# Reshaping a minibinder for a carboxymuconolactone decarboxylase-like protein

The starting design is a 68-residue minibinder with three helices, set against a helical surface of a carboxymuconolactone decarboxylase-like domain-containing protein from Actinomycetota.

Target: MPRIKAVTTGEAGPLLRTIYWFARRRFGAVPEPVAVSAHHRGLMMASARHELAVQKASKVLPASVRELAVYRVAQSLGCSWCVDFGTMLQRLDGLDIDRLKEIDNYAESDAYSAHERLAIAYADAMTSNPVSVTDEQVAELKDVFGEKGVIELSYQIGLENMRARVNSALGIVDQGFTSGDACRIPTP

Starting binder: DDDDDEELEEFEKRFANLVKEMKEQDGDDDDDDEEVEAVLESFAKVIKEMSLDELDDLLDILDYKFLR

Structure prediction before any mutation:
């Protein structure tokens, strides 16, 4: 249960009811980050506009590269909501989600390409405290993805850091979007 | 005035089209006519409270399929 209770449909005004109707049909449930952030209409809407603009602008990276980096941030920061929702999005985009179980061993696993390994490593370096990105690392990323690709990758990783930190801080957890294919509370 | 009325009518048409597309995309006809009527009523109230720029942004957001 989130630390700030989600705005329910019964509590929702016309704007939020409109948004909830579309969200339920599109995703099967209202994303809890939206319903929790709805207490602050201005930031809820600003976030939605920003997400749309970033998604429209992000056209350089292969989807697998982008989504693995984003997933790695979510996993590293312990945002189970982000892992759940992100895995659903990968599945809907036709990506192989079965290999995500090997991501902790990405440096050695044959499931990942050299380019995918670079992106996952970059996600780790950007997410570490303190940030551990080196000149050499950025130069290698530039050789592979170009300047636009490095900027796009950096931005996607930074944005997921923001999402994961806010969701985790507010106690927002897995909503079952992936239908049990994502990491869940372990069984004995 | 008359120009404002025409713009608001255009937003209402855009919204109605989005609702129609969402129903067709879902491929599911078990949506209650009451639920559709309720969302149309909700938007009619929204259109009275928001600026034209805010409405444009809202409709763009609602139209996007995989927004996080």
């Amino acid at each position: 249960m989130p630390r700030i209770k989600a705005v329910t449909t019964g509590e929702a005004g016309p704007l939020l009811r409109t948004i909830y109707w579309f969200a339920r049909r599109r995703f099967g449930a209202v994303p809890e980050p939206v319903a929790v952030s709805a207490h602050h209409r201005g930031l809820m809407m600003a976030s939605a506009r920003h997400e749309l603009a970033v998604q429209k602008a992000s056209k350089v990276l292969p989807a697998s590269v982008r989504e693995l980096a984003v997933y790695r941030v979510a996993q590293s920061l312990g945002c189970s909501w982000c892992v759940d929702f992100g895995t659903m999005l990968q599945r809907l985009d036709g990506l192989d989600i079965d290999r995500l179980k090997e991501i902790d061993n990405y440096a050695e696993s044959d499931a990942y390409s050299a380019h995918e390994r670079l992106a996952i490593a970059y996600a780790d370096a950007m997410t570490s405290n303190p940030v551990s990105v080196t000149d050499e690392q950025v130069a290698e990323l530039k050789d592979v993805f170009g300047e636009k690709g490095v900027i796009e990758l950096s931005y996607q990783i930074g944005l997921e850091n923001m999402r994961a930190r806010v969701n985790s801080a507010l106690g927002i957890v897995d909503q079952g979007f992936t239908s049990g294919d994502a990491c869940r509370i372990p069984t004995p | 005035d008359d120009d404002d009325d025409e713009e608001l009518e255009e937003f209402e048409k855009r919204f109605a089209n989005l609702v129609k597309e969402m129903k067709e995309q879902d491929g599911d006809d078990d949506d209650d006519d009451e639920e559709v009527e309720a969302v149309l009523e909700s938007f009619a109230k929204v259109i009275k409270e928001m600026s034209l720029d805010e409405l444009d942004d809202l409709l763009d957001i609602l139209d996007y399929k995989f927004l996080r």

The binder's first two helices cover the target from Pro14 to Arg25. Its third helix reaches across to target Ala48 through Lys56, and its tail extends toward target Leu89. Every structure and binding outcome here is a computer prediction, not a measurement. Each variant is built on, and compared with, the best design so far, called the template.

## F66Y

Binder Phe66 rests against target Leu89 and Leu92. What does adding a hydroxyl with F66Y do?

Predicted binding is about the same, so the template stands. Tyrosine touches both leucines, suggesting that the shared ring is what matters in this pose.

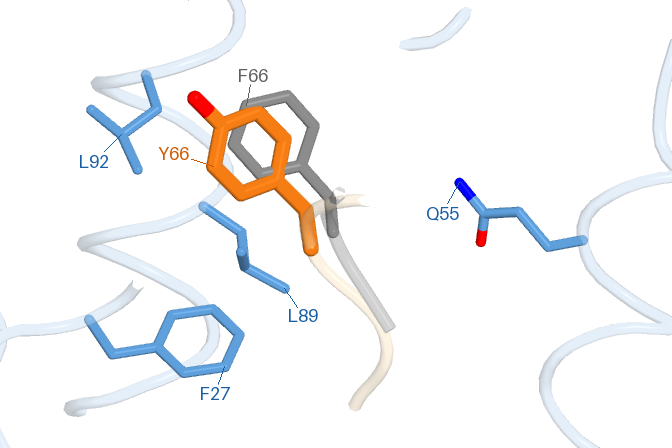
F66Y near target Leu89 and Leu92, with the old side chain gray, the new one orange and target residues blue. Dashes in these pictures mark polar contacts in a single prediction; some don't hold up in repeat predictions, and the text doesn't count them.

## M50W and R68Q

Binder Met50, in a loop, grazes target Leu15 and Arg41. The terminal Arg68 forms a salt bridge with target Glu67 and touches Phe85, Leu89 and the like-charged Arg163. How do M50W and R68Q fare together?

This variant is predicted to bind far worse. It has no reliable pose to interpret, and neither mutation can be singled out.

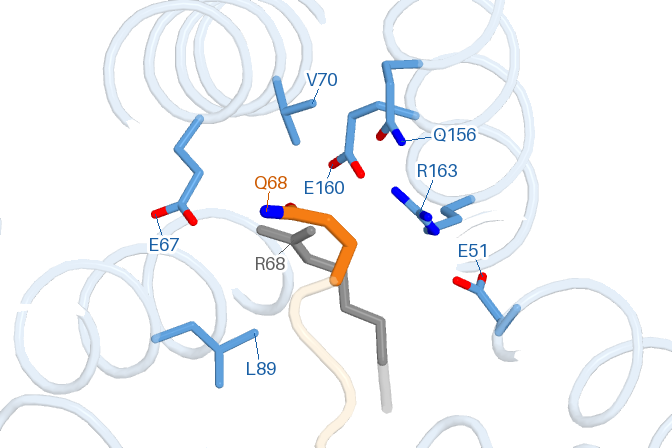
R68Q among target residues including Glu67, Leu89 and Arg163.

## M50Y

What if M50Y alone replaces that lightly touching methionine with a polar aromatic residue?

The model predicts much worse binding. Tyr50 hydrogen-bonds to target Arg41, while binder Leu67 gains target Phe27 and binder Arg68 loses target Phe85. The ring may disturb the loop that positions the third helix.

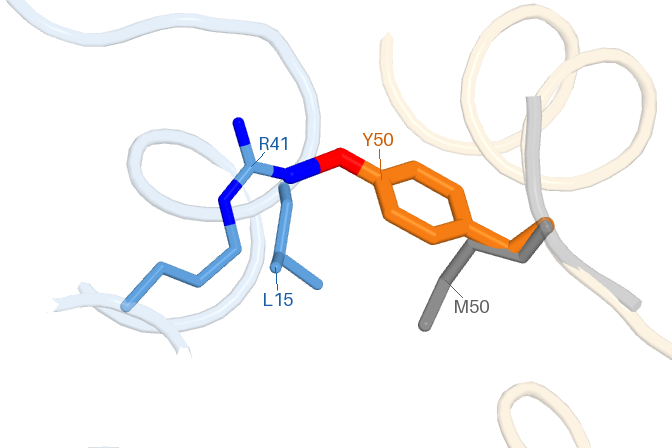
M50Y beside target Leu15 and Arg41.

## D57K

Binder Asp57 lies against target Arg49. What follows when D57K reverses its charge?

Predicted binding becomes far worse. Lysine still touches Arg49, and the binder's tail loses target Phe85. Repulsion between the neighboring positive charges is a likely cause.

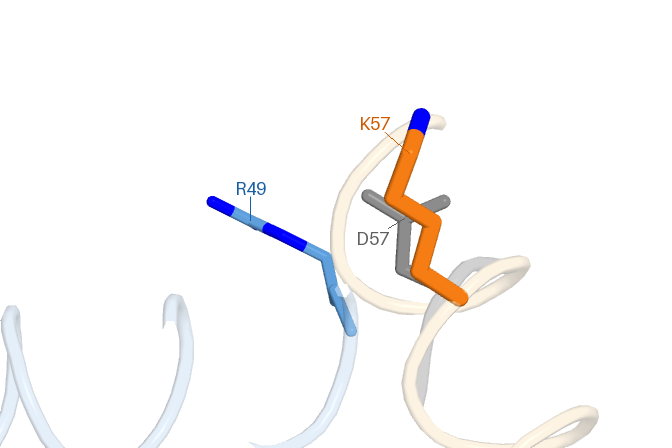
D57K next to target Arg49.

## E35V

Binder Glu35, in the second helix, only brushes target Trp21. How does the hydrophobic valine of E35V compare?

It is predicted to bind much worse. Valine also just brushes Trp21, and binder Phe66 picks up target Phe27. These contacts do not explain the drop, though valine's low helix propensity might.

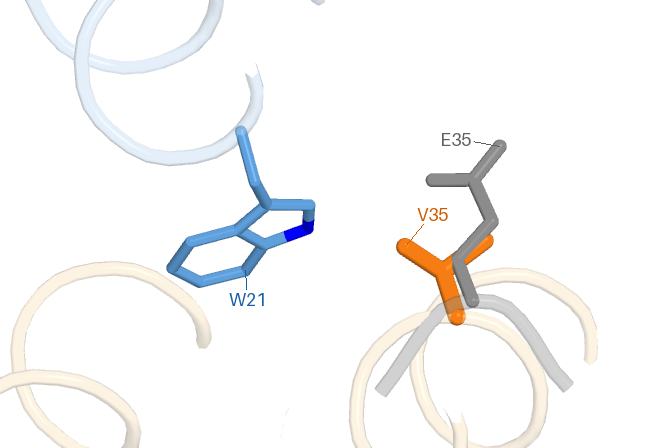
E35V near target Trp21.

## D31A

Binder Asp31, in the loop after the first helix, forms a salt bridge with target Arg25. What happens when D31A removes the charge?

The prediction hardly changes, and the template stays. Alanine makes no lasting target contact, so the bridge seems dispensable, perhaps because binder Asp26 also pairs with Arg25.

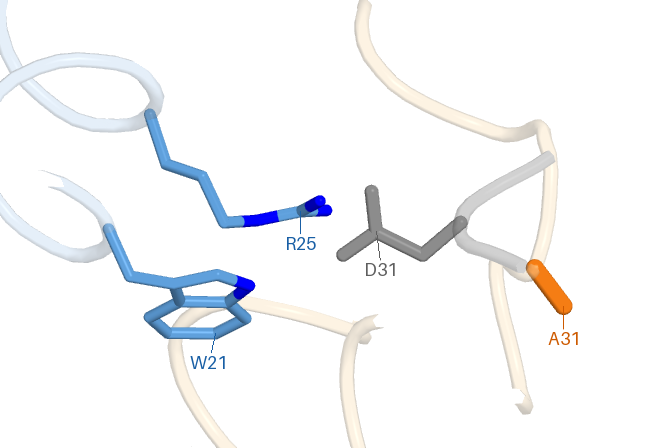
D31A with target Trp21 and Arg25.

## M50N

Binder Met50 sits at the fringe of target Leu15 and Arg41. Does the small, polar asparagine of M50N suit that spot?

Binding is predicted to be far worse. Like tyrosine, asparagine hydrogen-bonds to Arg41, so bulk cannot be the whole explanation. Methionine's flexible, nonpolar chain may support the binder in a way its sparse target contacts do not reveal.

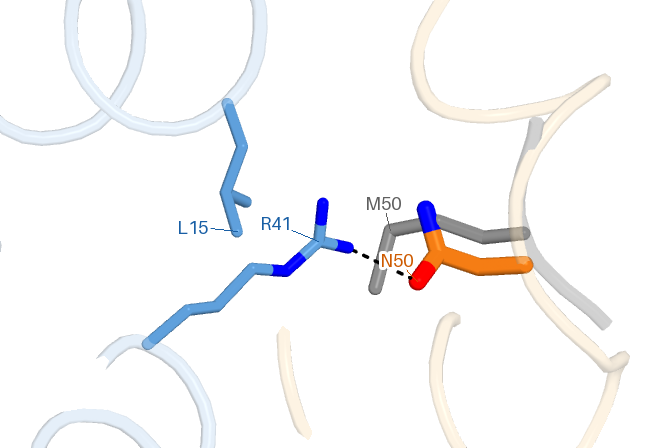
M50N beside target Leu15 and Arg41.

## I61F

Binder Ile61, in the third helix, nestles against target Ala48 and Arg49. What does the larger ring of I61F do there?

The variant is predicted to bind much worse. Phenylalanine keeps Ala48 but loses Arg49, suggesting that a flat, rigid ring fits this surface poorly.

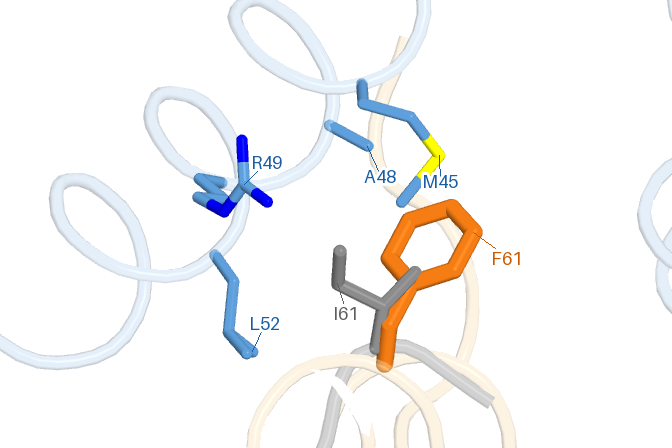
I61F facing target Met45, Ala48, Arg49 and Leu52.

## V19L

Binder Val19, in the first helix, touches target Trp21 and Phe22. How much difference does the extra carbon of V19L make?

A large one: predicted binding is far worse. Leucine retains Trp21 but loses Phe22. Elsewhere, binder Leu62 gains target Thr18, binder Leu67 gains target Gln55, and binder Phe66 leaves target Leu89. The longer side chain probably shifts a closely fitted interface.

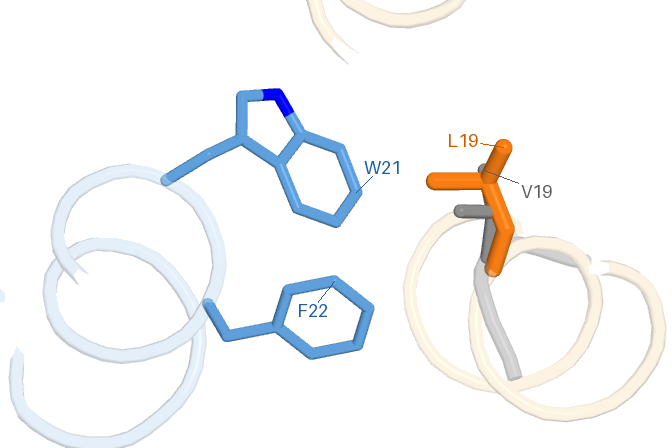
V19L against target Trp21 and Phe22.

## K65M

Binder Lys65, in the third helix, makes glancing contact with target Arg26 and Phe27. What comes of K65M, which keeps a long chain but drops the charge?

This variant is predicted to bind better and becomes the template. Met65 itself only skims target Phe27, Glu51 and Gln55. However, binder Phe66 now settles against target Phe22 and Ala23 and makes a backbone hydrogen bond to Arg26. Binder Leu62 and Tyr64 give up their backbone bonds to that arginine, and Tyr64 leaves target Gln55. Removing a positive charge near Arg26 may let the helix end rearrange.

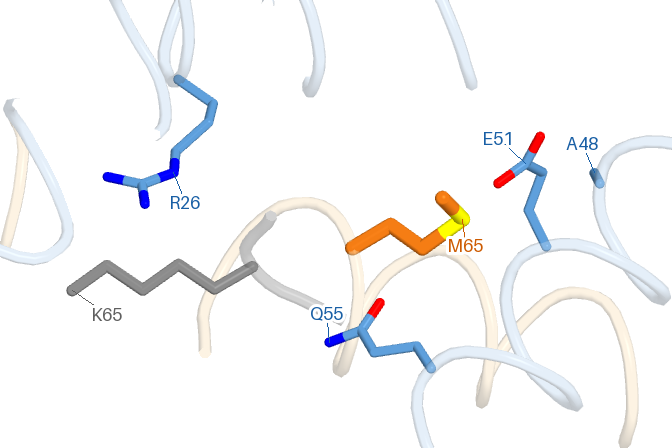
K65M among target Arg26, Ala48, Glu51 and Gln55.

## F15L

Binder Phe15, in the first helix, lies on target Thr18 and Phe22. Can leucine do the same job in F15L?

The model has it binding far worse. Leucine scarcely reaches Thr18 and loses Phe22, so the ring's reach and broad face appear necessary.

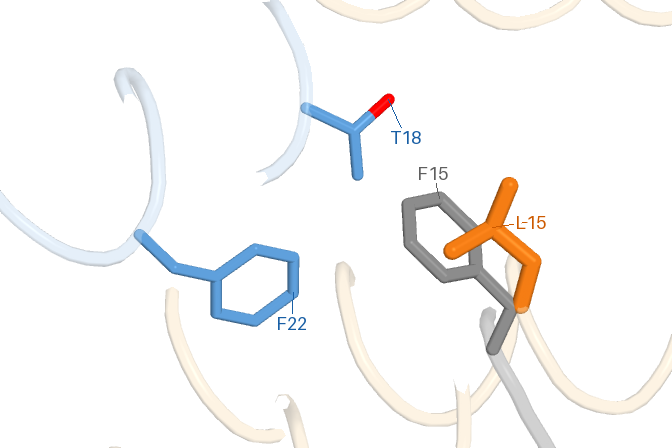
F15L near target Thr18 and Phe22.

## D26L and S42E

Binder Asp26 forms a salt bridge with target Arg25, and binder Ser42 touches target Pro14. What is the net effect of D26L and S42E?

Predicted binding stays level, and neither is kept. Leu26 lies against Arg25, Glu42 keeps Pro14 and adds a salt bridge to target Arg17, and binder Met22 gains target Arg26. The mutations could each be neutral or could offset one another.

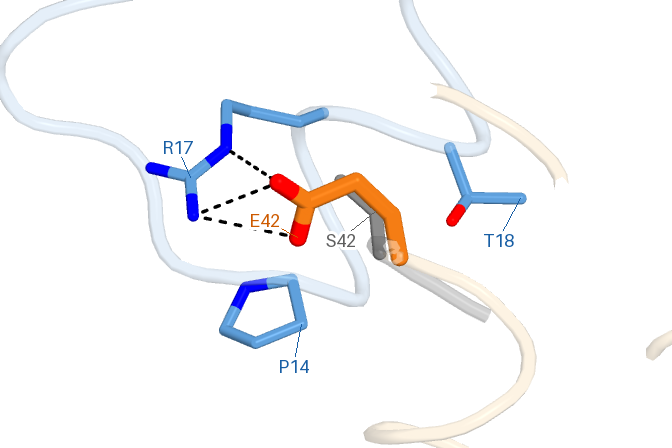
S42E with target Pro14, Arg17 and Thr18.

## F66Y alongside Met65

In the current template, binder Phe66 contacts target Phe22, Ala23, Arg26 and Phe27, with a backbone bond to Arg26. What does F66Y do in this setting?

Now it is predicted to bind far worse. Tyrosine only grazes Arg26, binder Met65 takes over target Phe22 and Ala23, and binder Tyr64 regains target Gln55. A hydroxyl tolerated in the earlier pose probably cannot fit this largely nonpolar site. A mutation's effect can depend on the residues around it.

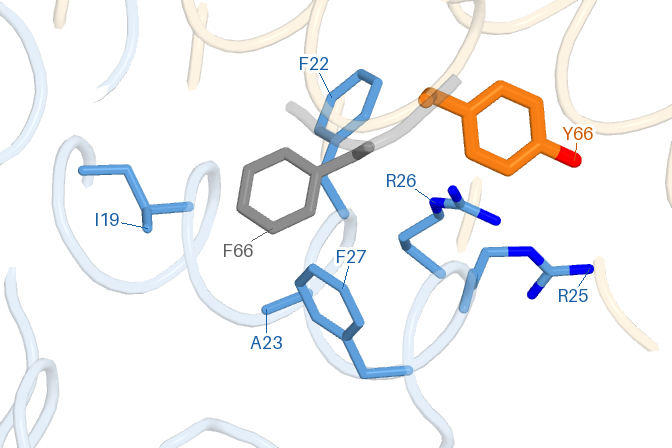
F66Y near target Phe22, Ala23, Arg26 and Phe27.

## K45I

Binder Lys45, in the second helix, leans on target Pro14. Does it matter if K45I makes it fully hydrophobic?

Predicted binding is essentially unchanged, so lysine stays. Isoleucine also touches Pro14, suggesting that either carbon chain suffices.

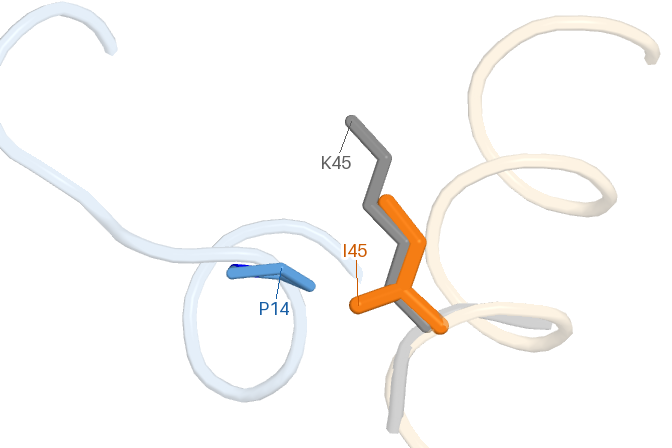
K45I beside target Pro14.

## L58A

Binder Leu58, in the third helix, meets target Leu15. What happens when L58A shortens it?

Much worse binding is predicted. Alanine has no persistent target contact, although binder Phe66 gains target Ile19. Trimming the leucine likely leaves a gap in the hydrophobic interface.

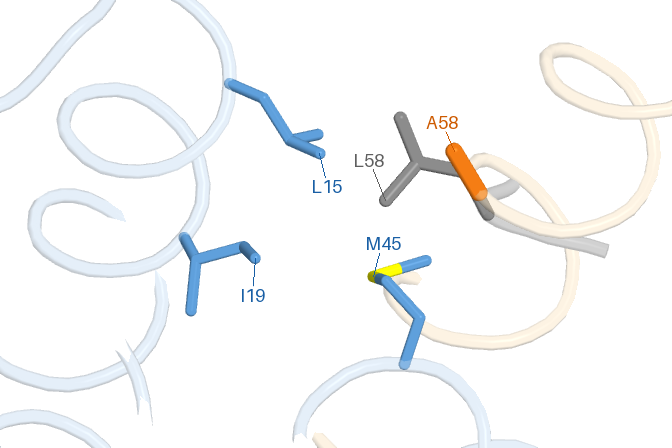
L58A with target Leu15, Ile19 and Met45.

## D57Q

Binder Asp57 still sits against target Arg49. How does the neutral glutamine of D57Q fare?

The predicted result is a tie, leaving the template in place. Glutamine makes only faint contact with Arg49. Taken with D57K, this suggests that a negative charge is optional here and a positive one unwelcome.

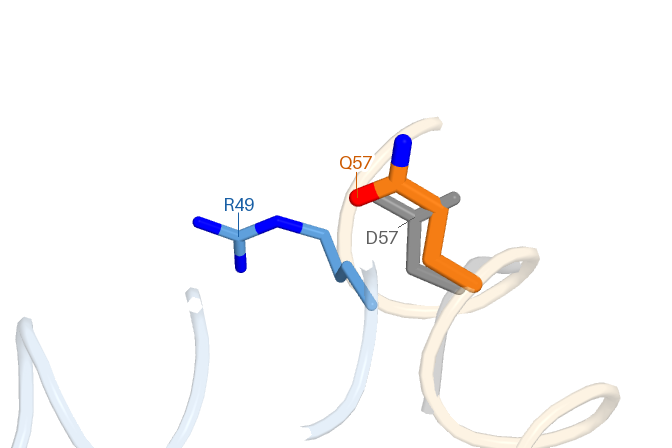
D57Q next to target Arg49.

## D26N and D31V

Binder Asp26 pairs with target Arg25, while binder Asp31 has no stable target contact in this template. What if D26N and D31V remove both charges?

The pair is predicted to bind better and is carried forward. Asn26 hydrogen-bonds to Arg25, and both it and Val31 rest against that arginine. Binder Asp30 adds a backbone hydrogen bond to Arg25, binder Glu35 now touches and hydrogen-bonds to target Trp21, and binder Ser42 leaves target Pro14. Less crowding of negative charge may let the loop close in, but neither mutation can be credited alone.

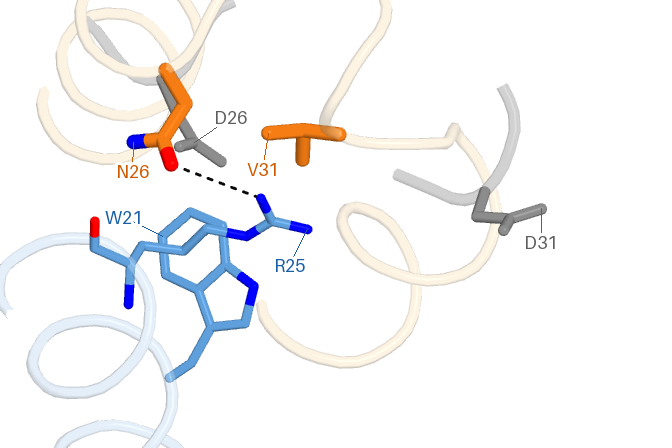
D26N and D31V with target Trp21 and Arg25.

## What the target wants

The best design carries D26N, D31V and K65M. It is predicted to bind far better than the starting design, with a confidently modelled interface.

Final binder: DDDDDEELEEFEKRFANLVKEMKEQNGDDDVDDEEVEAVLESFAKVIKEMSLDELDDLLDILDYMFLR

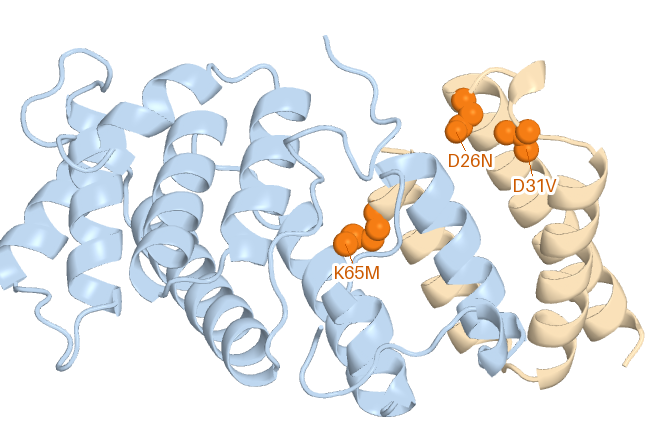
The final complex, with the target pale blue, the binder pale orange and the side chains that differ from the start as orange spheres.

The predictions favor a closely fitted hydrophobic center around target Trp21 and Phe22. Binder Phe15, Leu18, Val19, Met22, Leu62 and Phe66 surround Phe22, while Leu58 covers target Leu15 and Ile61 meets target Ala48, Arg49 and Leu52. Shape matters: the preferred residues are phenylalanine at binder positions 15 and 66, compact valine at 19, and branched aliphatic chains at 58 and 61. Methionine is favored over lysine at 65, apparently for its effect on Phe66.

Around target Arg25, the predictions favor a mix of hydrogen bonding and nonpolar contact from binder Asn26 and Val31. Binder Glu35 is worth keeping, since it ends up engaging both Trp21 and Arg25 of the target. At the edge, binder position 45 accepts lysine or isoleucine, and 57 accepts aspartate or glutamine.

The predictions argue against a positive charge facing target Arg49, against resizing the central hydrophobic side chains, and against a hydroxyl on binder Phe66 once it sits by target Phe22. They also disfavor trading binder Met50 for a polar residue, even one that gains a hydrogen bond.